Interviewer: We start with two chains, a target and a 91-residue minibinder. The target is a DUF6504 domain-containing protein from a Microbacteriaceae bacterium: MGRIDEAVAVLVDHEGAPTLFRWREKDYQVSSRPVRWFARAEWWAGERAHRGIGSGVLEVEMWRFLATADGSKTSFELLHNSAANSWKLLRRFE
The starting binder is this one: SEEERKRRLFEAMKSNVNALIEEVERKGMSARFIKLILKRMRKLFKDPDRRLGKIIEKYEKKFMKAKSNKEQEKVLKDFLAEVEEEERKSQ
Where do they meet?

Designer: On the target, mostly along strands: Ala9 to Val12, Leu20, Arg22, Asp27, Gln29, His80, Asn85 and Trp87, plus a loop from Asp13 to Gly16. The binder covers this with two helices. On helix 1, Leu9 and Ala12 rest against the target's His14, and Asn16 reaches Val12. On helix 2, Phe33 lies against Arg22 and Asp27, while Ile37, Arg40 and Met41 cover Leu11. All of this is modelled: a structure prediction model's view of the interface, not a lab experiment, is what tells us whether a swap helps or hurts.

Interviewer: Take N16L first. What does Asn16 do before the swap?

Designer: It sits mid-helix 1, against the target's Leu11 and Val12, and its side chain hydrogen-bonds to the backbone of Val12. With leucine there, the mutant is predicted to destabilize the complex severely. The model gives no reliable placement for Leu16, so there are no new contacts to read. A likely reason is that leucine's side chain cannot hydrogen-bond, so the link to Val12 is lost.

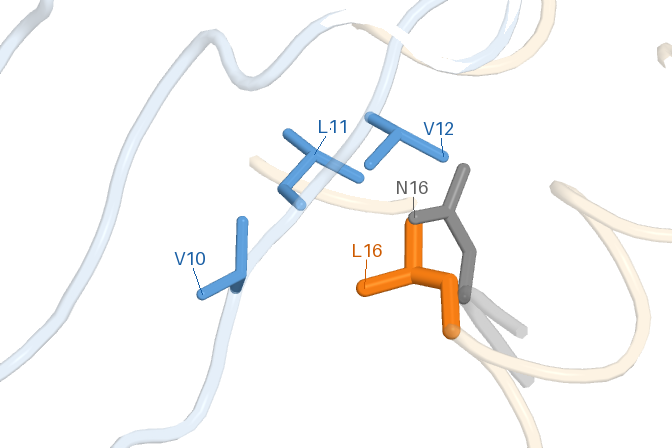
Close-up of N16L, laid onto the earlier design's pose, near the target's Val10, Leu11 and Val12, with the old side chain in gray, the new one in orange and the target's residues in blue. Only one of the repeated predictions is pictured each time, with dashes for its possible hydrogen bonds; the discussion ignores those that don't recur across predictions.

Interviewer: Next is R8W, near the start of helix 1. What is Arg8 next to?

Designer: The target's Arg36, so two positive charges sit close together. The swap trades one of them for a large aromatic ring. Predicted binding is much weaker, and the running best stays the starting design. Trp8 has no dependable position in the model. The contacts don't explain this result, since removing a like charge might have been expected to help.

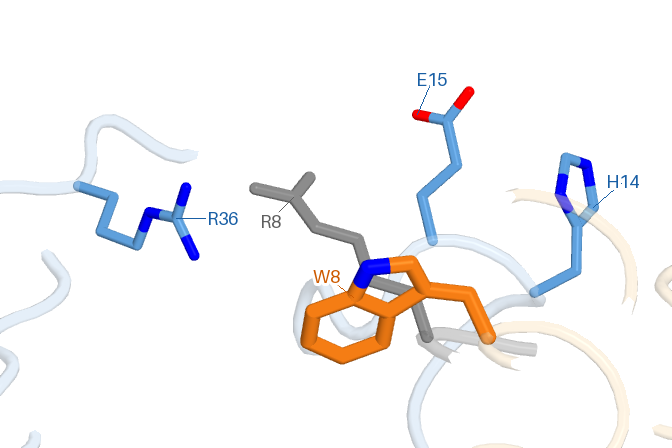
Close-up of R8W near the target's His14, Glu15 and Arg36.

Interviewer: On helix 2, L44P. What does Leu44 touch?

Designer: The target's Asp13, at the loop end of the site. The mutant is predicted to diminish binding by a wide margin. Pro44 only grazes His14, and two contacts elsewhere go: Ser15's hydrogen bond to the target's Asn85 and Met41's packing on Leu11. Proline fits poorly within a helix, so the swap probably disturbs helix 2 itself.

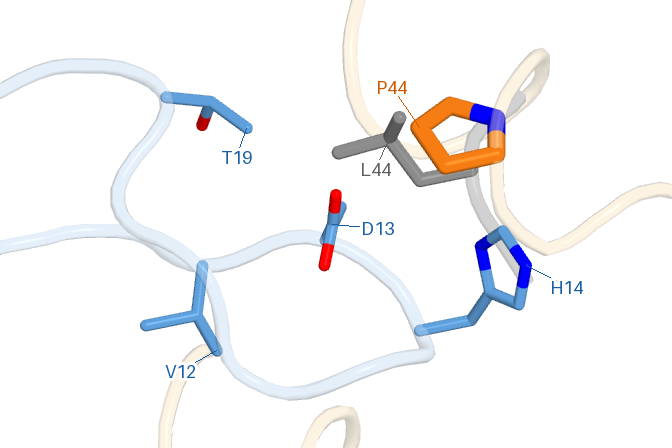
Close-up of L44P near the target's Val12, Asp13, His14 and Thr19.

Interviewer: Same position, different residue: L44E. That puts a negative charge where Leu44 lay against Asp13.

Designer: Yes, beside another negative charge. Even so, predicted affinity increases, and L44E becomes the running best. Glu44 lies against the target's Asp13 and His14, and its side chain hydrogen-bonds to His14 and to that residue's backbone. Further up the site, the binder's Glu23 now forms a salt bridge with the target's Arg22. The new bonds to His14 probably outweigh the closeness to Asp13, though the Glu23 contact may contribute too.

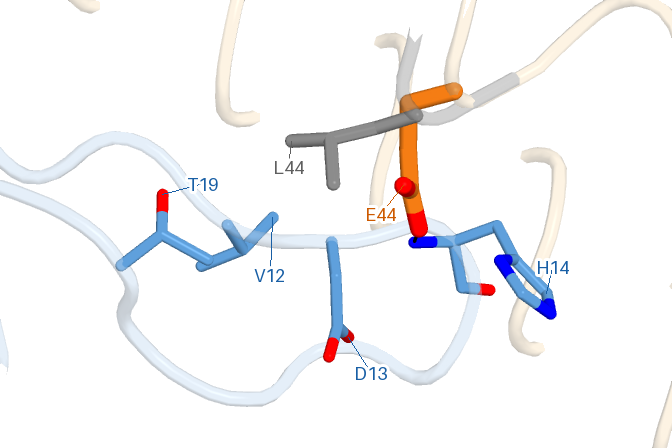
Close-up of L44E near the target's Val12, Asp13, His14 and Thr19.

Interviewer: Then E23H, toward the end of helix 1. What would be replaced?

Designer: Glu23 packs on the target's Ala9 and holds that salt bridge with Arg22. With histidine, the complex is predicted to be strongly destabilized, so Glu23 stays. His23 does find contacts, against Val8 and Ala9, with a hydrogen bond to Ala9's backbone. What it lacks is the negative charge facing Arg22, which is the likely cost.

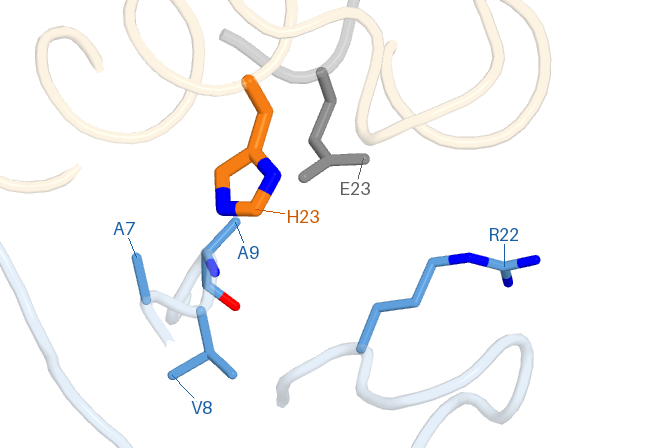
Close-up of E23H near the target's Ala7, Val8, Ala9 and Arg22.

Interviewer: P48L moves us to the loop after helix 2. What is Pro48's role?

Designer: It rests against the target's His14. Predicted binding is reduced by the swap, and the running best is unchanged. Leu48 still rests against His14, but the binder's Phe45 no longer packs on Asp13. That is a modest difference, and the contacts do not fully account for the drop.

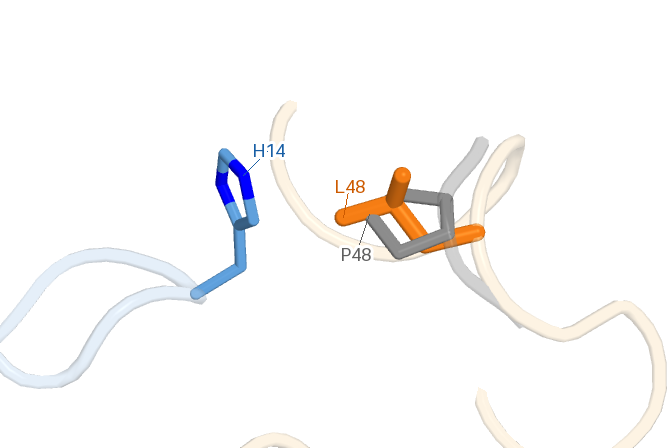
Close-up of P48L near the target's His14.

Interviewer: Back to position 44 with E44R. Glu44 sits by Asp13 and hydrogen-bonds to His14; arginine would bring a positive charge.

Designer: On paper that could attract Asp13. Yet the mutant is predicted to bind far more weakly, and Glu44 is kept. Arg44 makes only light contact with the target's Asp13, His14 and Thr19, and the salt bridge between Glu23 and Arg22 disappears. Losing the hydrogen bonds to His14 likely matters more than any attraction to Asp13.

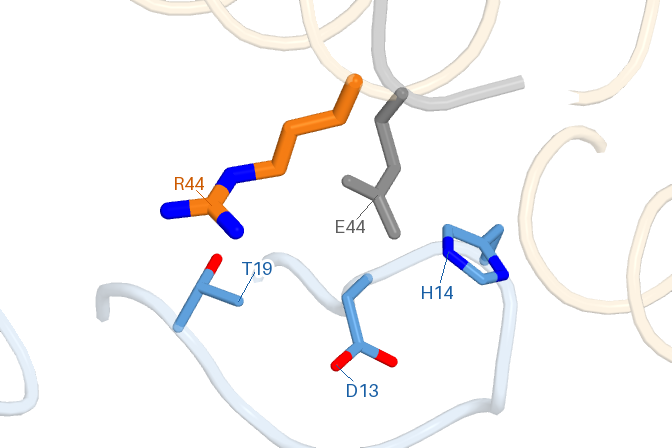
Close-up of E44R near the target's Asp13, His14 and Thr19.

Interviewer: F33N, at the start of helix 2. What does the phenylalanine cover?

Designer: It packs on the target's Asp27 in the running best. Asparagine is smaller and polar. The swap is predicted to destabilize the complex badly, and the model cannot place Asn33 with any confidence. The probable reason is the loss of a broad, greasy ring that a small polar side chain cannot replace.

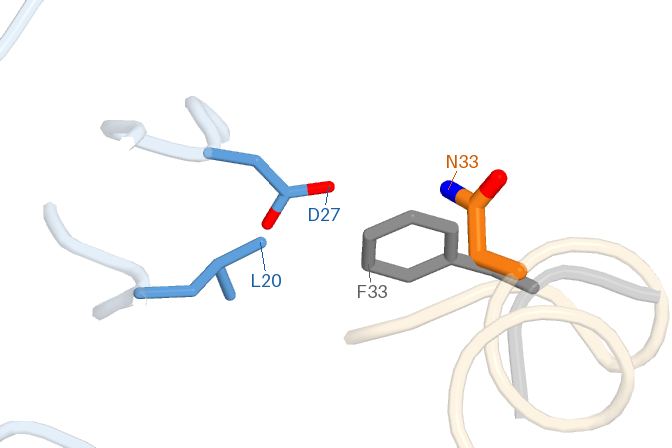
Close-up of F33N near the target's Leu20 and Asp27.

Interviewer: And E44Q? Glutamine is close to glutamate in size but has no charge.

Designer: That makes it a useful test of Glu44, with its packing on Asp13 and its hydrogen bonds to His14. Predicted affinity decreases, though less steeply than with arginine, and Glu44 stays. Gln44 has only fleeting contact with the target's Val12, Asp13, His14 and Thr19. Size alone is evidently not enough, so the negative charge probably helps hold His14.

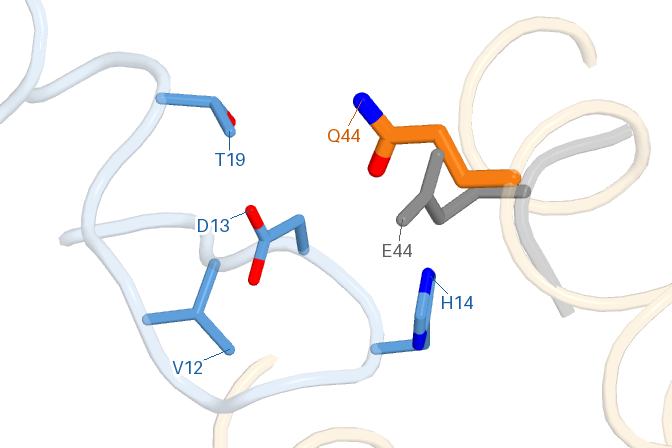
Close-up of E44Q near the target's Val12, Asp13, His14 and Thr19.

Interviewer: E22F goes back to helix 1. What does Glu22 contribute?

Designer: No lasting contact with the target at all. As phenylalanine, it is predicted to stabilize the complex, and E22F joins the running best. Phe22 packs on the target's Ala7, Val8 and Ala9. Nearby, the binder's Ala19 settles on Ala9 and Asn18 on Asn85. A hydrophobic side chain likely suits this nonpolar strand better than a charged one that touched nothing.

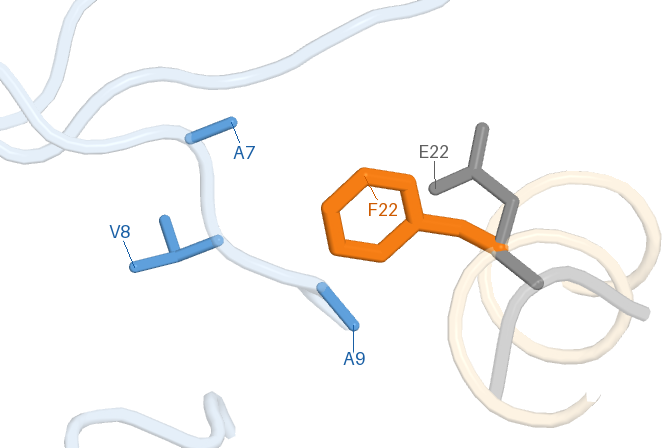
Close-up of E22F near the target's Ala7, Val8 and Ala9.

Interviewer: S15N is in the middle of helix 1. Is Ser15 busy?

Designer: Hardly. It has only passing contact with the target's Val10, Val12, His80 and Trp87. With asparagine, predicted binding is stronger, and this swap is carried forward too. Asn15 packs on Val12, and its side chain hydrogen-bonds to Val10's backbone and to Trp87. The longer polar side chain probably reaches partners that serine could not.

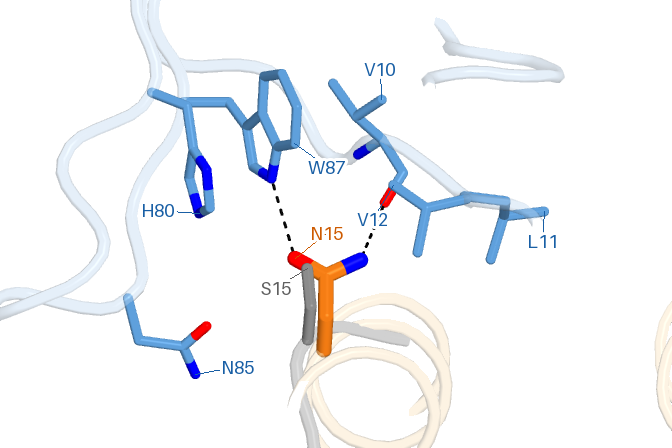
Close-up of S15N near the target's Val10, Leu11, Val12, His80, Asn85 and Trp87.

Interviewer: What about N18H, one turn further along?

Designer: Asn18 touches the target's Asn85 only lightly. The mutant leaves predicted binding essentially unchanged, so the running best keeps Asn18. His18 does pack more firmly on Asn85, but that brings no predicted gain. This spot is probably at the edge of what matters.

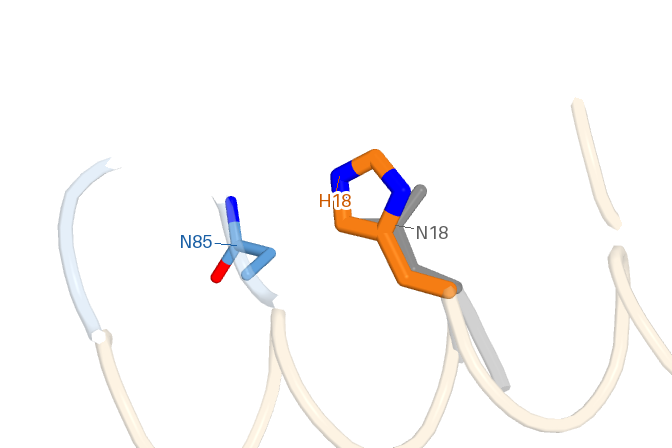
Close-up of N18H near the target's Asn85.

Interviewer: N15H, then. Asn15 now bonds to Val10's backbone and Trp87, and histidine can hydrogen-bond as well.

Designer: It can, and yet predicted binding is far weaker, so Asn15 stays. In the model, His15 keeps both of those bonds and adds one to the target's Asn85. Against that, the binder's Phe22 lets go of Ala9. The contact list alone would not foretell such a large drop; the bulkier ring may be crowded here, but that is a tentative reading.

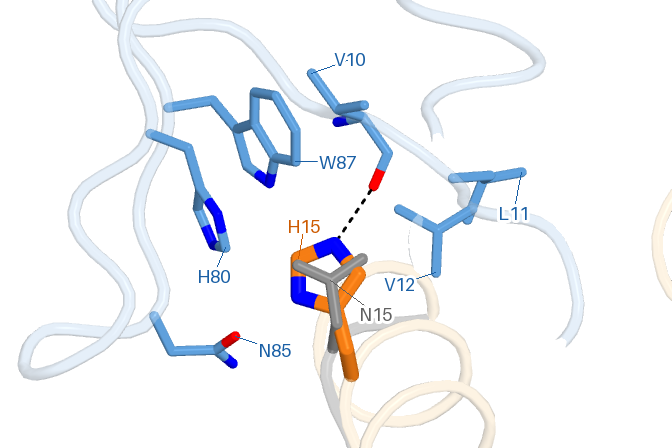
Close-up of N15H near the target's Val10, Leu11, Val12, His80, Asn85 and Trp87.

Interviewer: F45E is on helix 2, next door to Glu44. What does Phe45 do?

Designer: It packs on the target's His14. The swap is predicted to diminish binding, and the running best holds. Glu45 makes no lasting contact with the target, and the binder's Leu9 also comes away from His14. A new salt bridge from the binder's Arg32 to Asp27 doesn't make up for it. The likely loss is hydrophobic cover over His14.

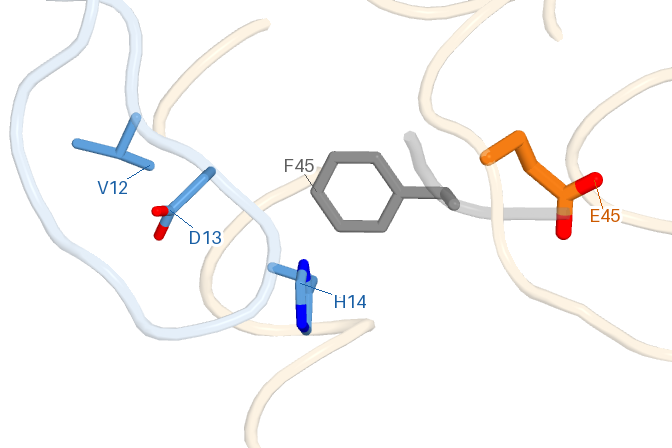
Close-up of F45E near the target's Val12, Asp13 and His14.

Interviewer: A19L enlarges a small residue on helix 1. What is Ala19 against?

Designer: The target's Ala9. Predicted binding is weaker with leucine, and Ala19 is kept. Leu19 packs on Ala9 and also on Val10, but the binder's Phe22 and Glu23 both lose their hold on Ala9. The larger side chain probably takes room its neighbours were using.

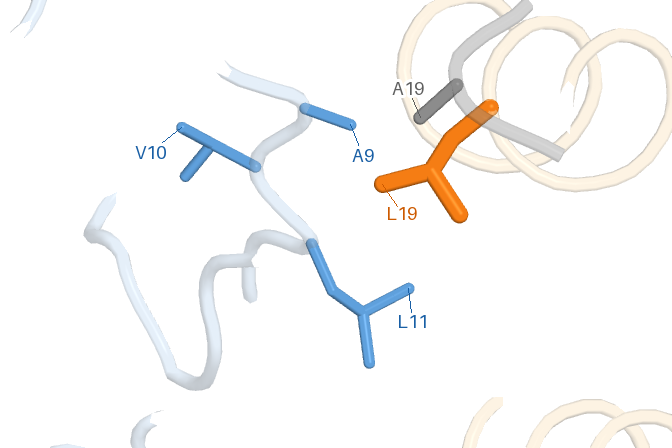
Close-up of A19L near the target's Ala9, Val10 and Leu11.

Interviewer: F22I keeps position 22 hydrophobic but removes the ring. What is at stake?

Designer: Phe22's packing on the target's Ala9. Predicted affinity stays about level, so phenylalanine remains in the running best. Ile22 packs on Ala9 just as Phe22 did, while small contacts shift elsewhere. Position 22 seems to want a hydrophobic side chain, without needing an aromatic one.

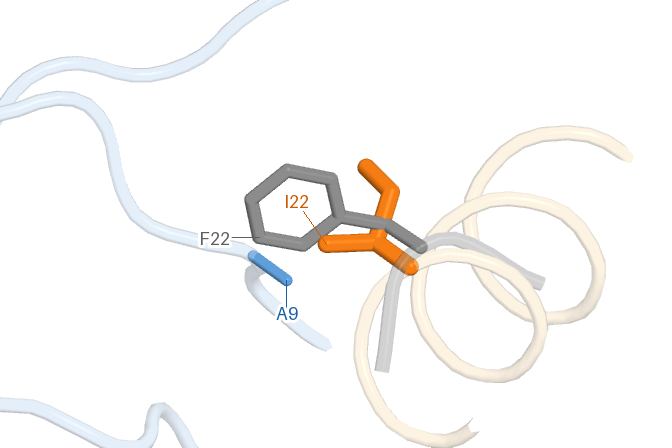
Close-up of F22I near the target's Ala9.

Interviewer: R26Q, near the end of helix 1. Arg26 must be close to something charged?

Designer: Close to the target's Arg22, a like charge. Neutral glutamine removes that clash, yet predicted binding is unchanged, and the running best stands. Gln26 has no steady contact with the target, and Glu23 loses its packing on Ala9. The repulsion was probably mild, or its relief was offset.

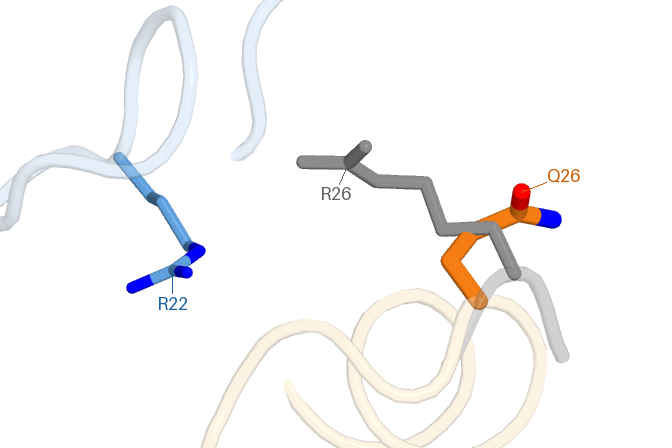
Close-up of R26Q near the target's Arg22.

Interviewer: And E23K, which reverses the charge at position 23?

Designer: Glu23 packs on the target's Ala9 and Arg22. With lysine, the complex is predicted to be much less stable, and Glu23 is retained. Lys23 packs on the same two residues, so the contact pattern hardly differs. What changes is the charge: a positive side chain now lies against the positive Arg22, which likely repels it.

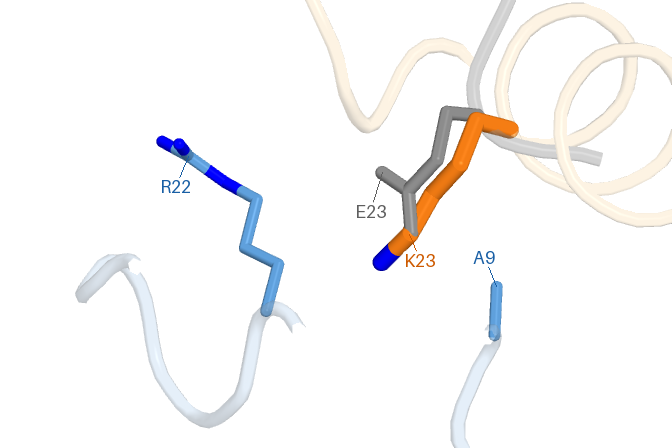
Close-up of E23K near the target's Ala9 and Arg22.

Interviewer: Where does that leave the design?

Designer: The overall best is the starting binder with three swaps, L44E, E22F and S15N. Its predicted binding is far stronger than the start's. Its sequence is: SEEERKRRLFEAMKNNVNALIFEVERKGMSARFIKLILKRMRKEFKDPDRRLGKIIEKYEKKFMKAKSNKEQEKVLKDFLAEVEEEERKSQ

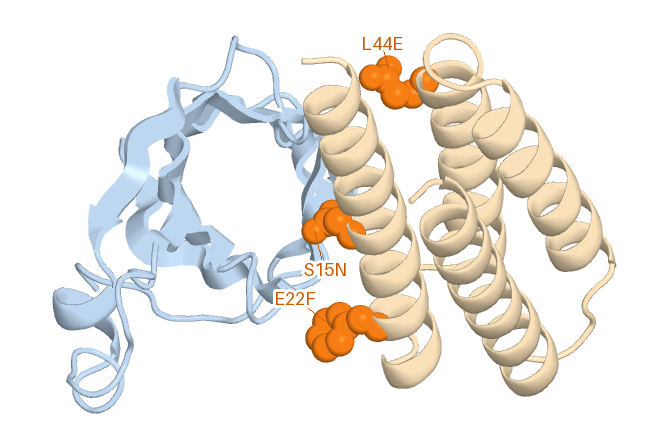
The whole final complex, with the target in pale blue, the binder in pale orange and the side chains that differ from the start as orange spheres.

Interviewer: So what does this target want from a binder?

Designer: The predictions favor a different chemistry at each part of the site. Along the target's Ala7 to Ala9 strand, they favor a hydrophobic side chain at binder position 22, where phenylalanine and isoleucine do equally well, and a small alanine at 19. Facing Arg22, position 23 should be negative: histidine and lysine both cost a great deal.

In the middle, asparagine suits positions 15 and 16, where it hydrogen-bonds to the target's backbone at Val10 and Val12. Leucine at 16 and histidine at 15 are to be avoided, though the reason for the histidine result is unsure.

Around His14, glutamate is favored at 44 over leucine, glutamine, arginine and proline, even with Asp13 nearby. Phe45 and Pro48 are also worth keeping, as is Phe33 over Leu20 and Asp27. Arg8 is best left alone too, at least against tryptophan, for reasons the contacts don't show.

Positions 18 and 26 look tolerant of the one swap tried at each. Ile37 and Arg40 touch Leu11 and Gln29 in the final model, but no swap tests them, so their importance remains open.

The broader lesson is to match each side chain to its local partner, and not to count contacts alone: His15 and Lys23 both keep theirs and are still predicted to bind far more weakly.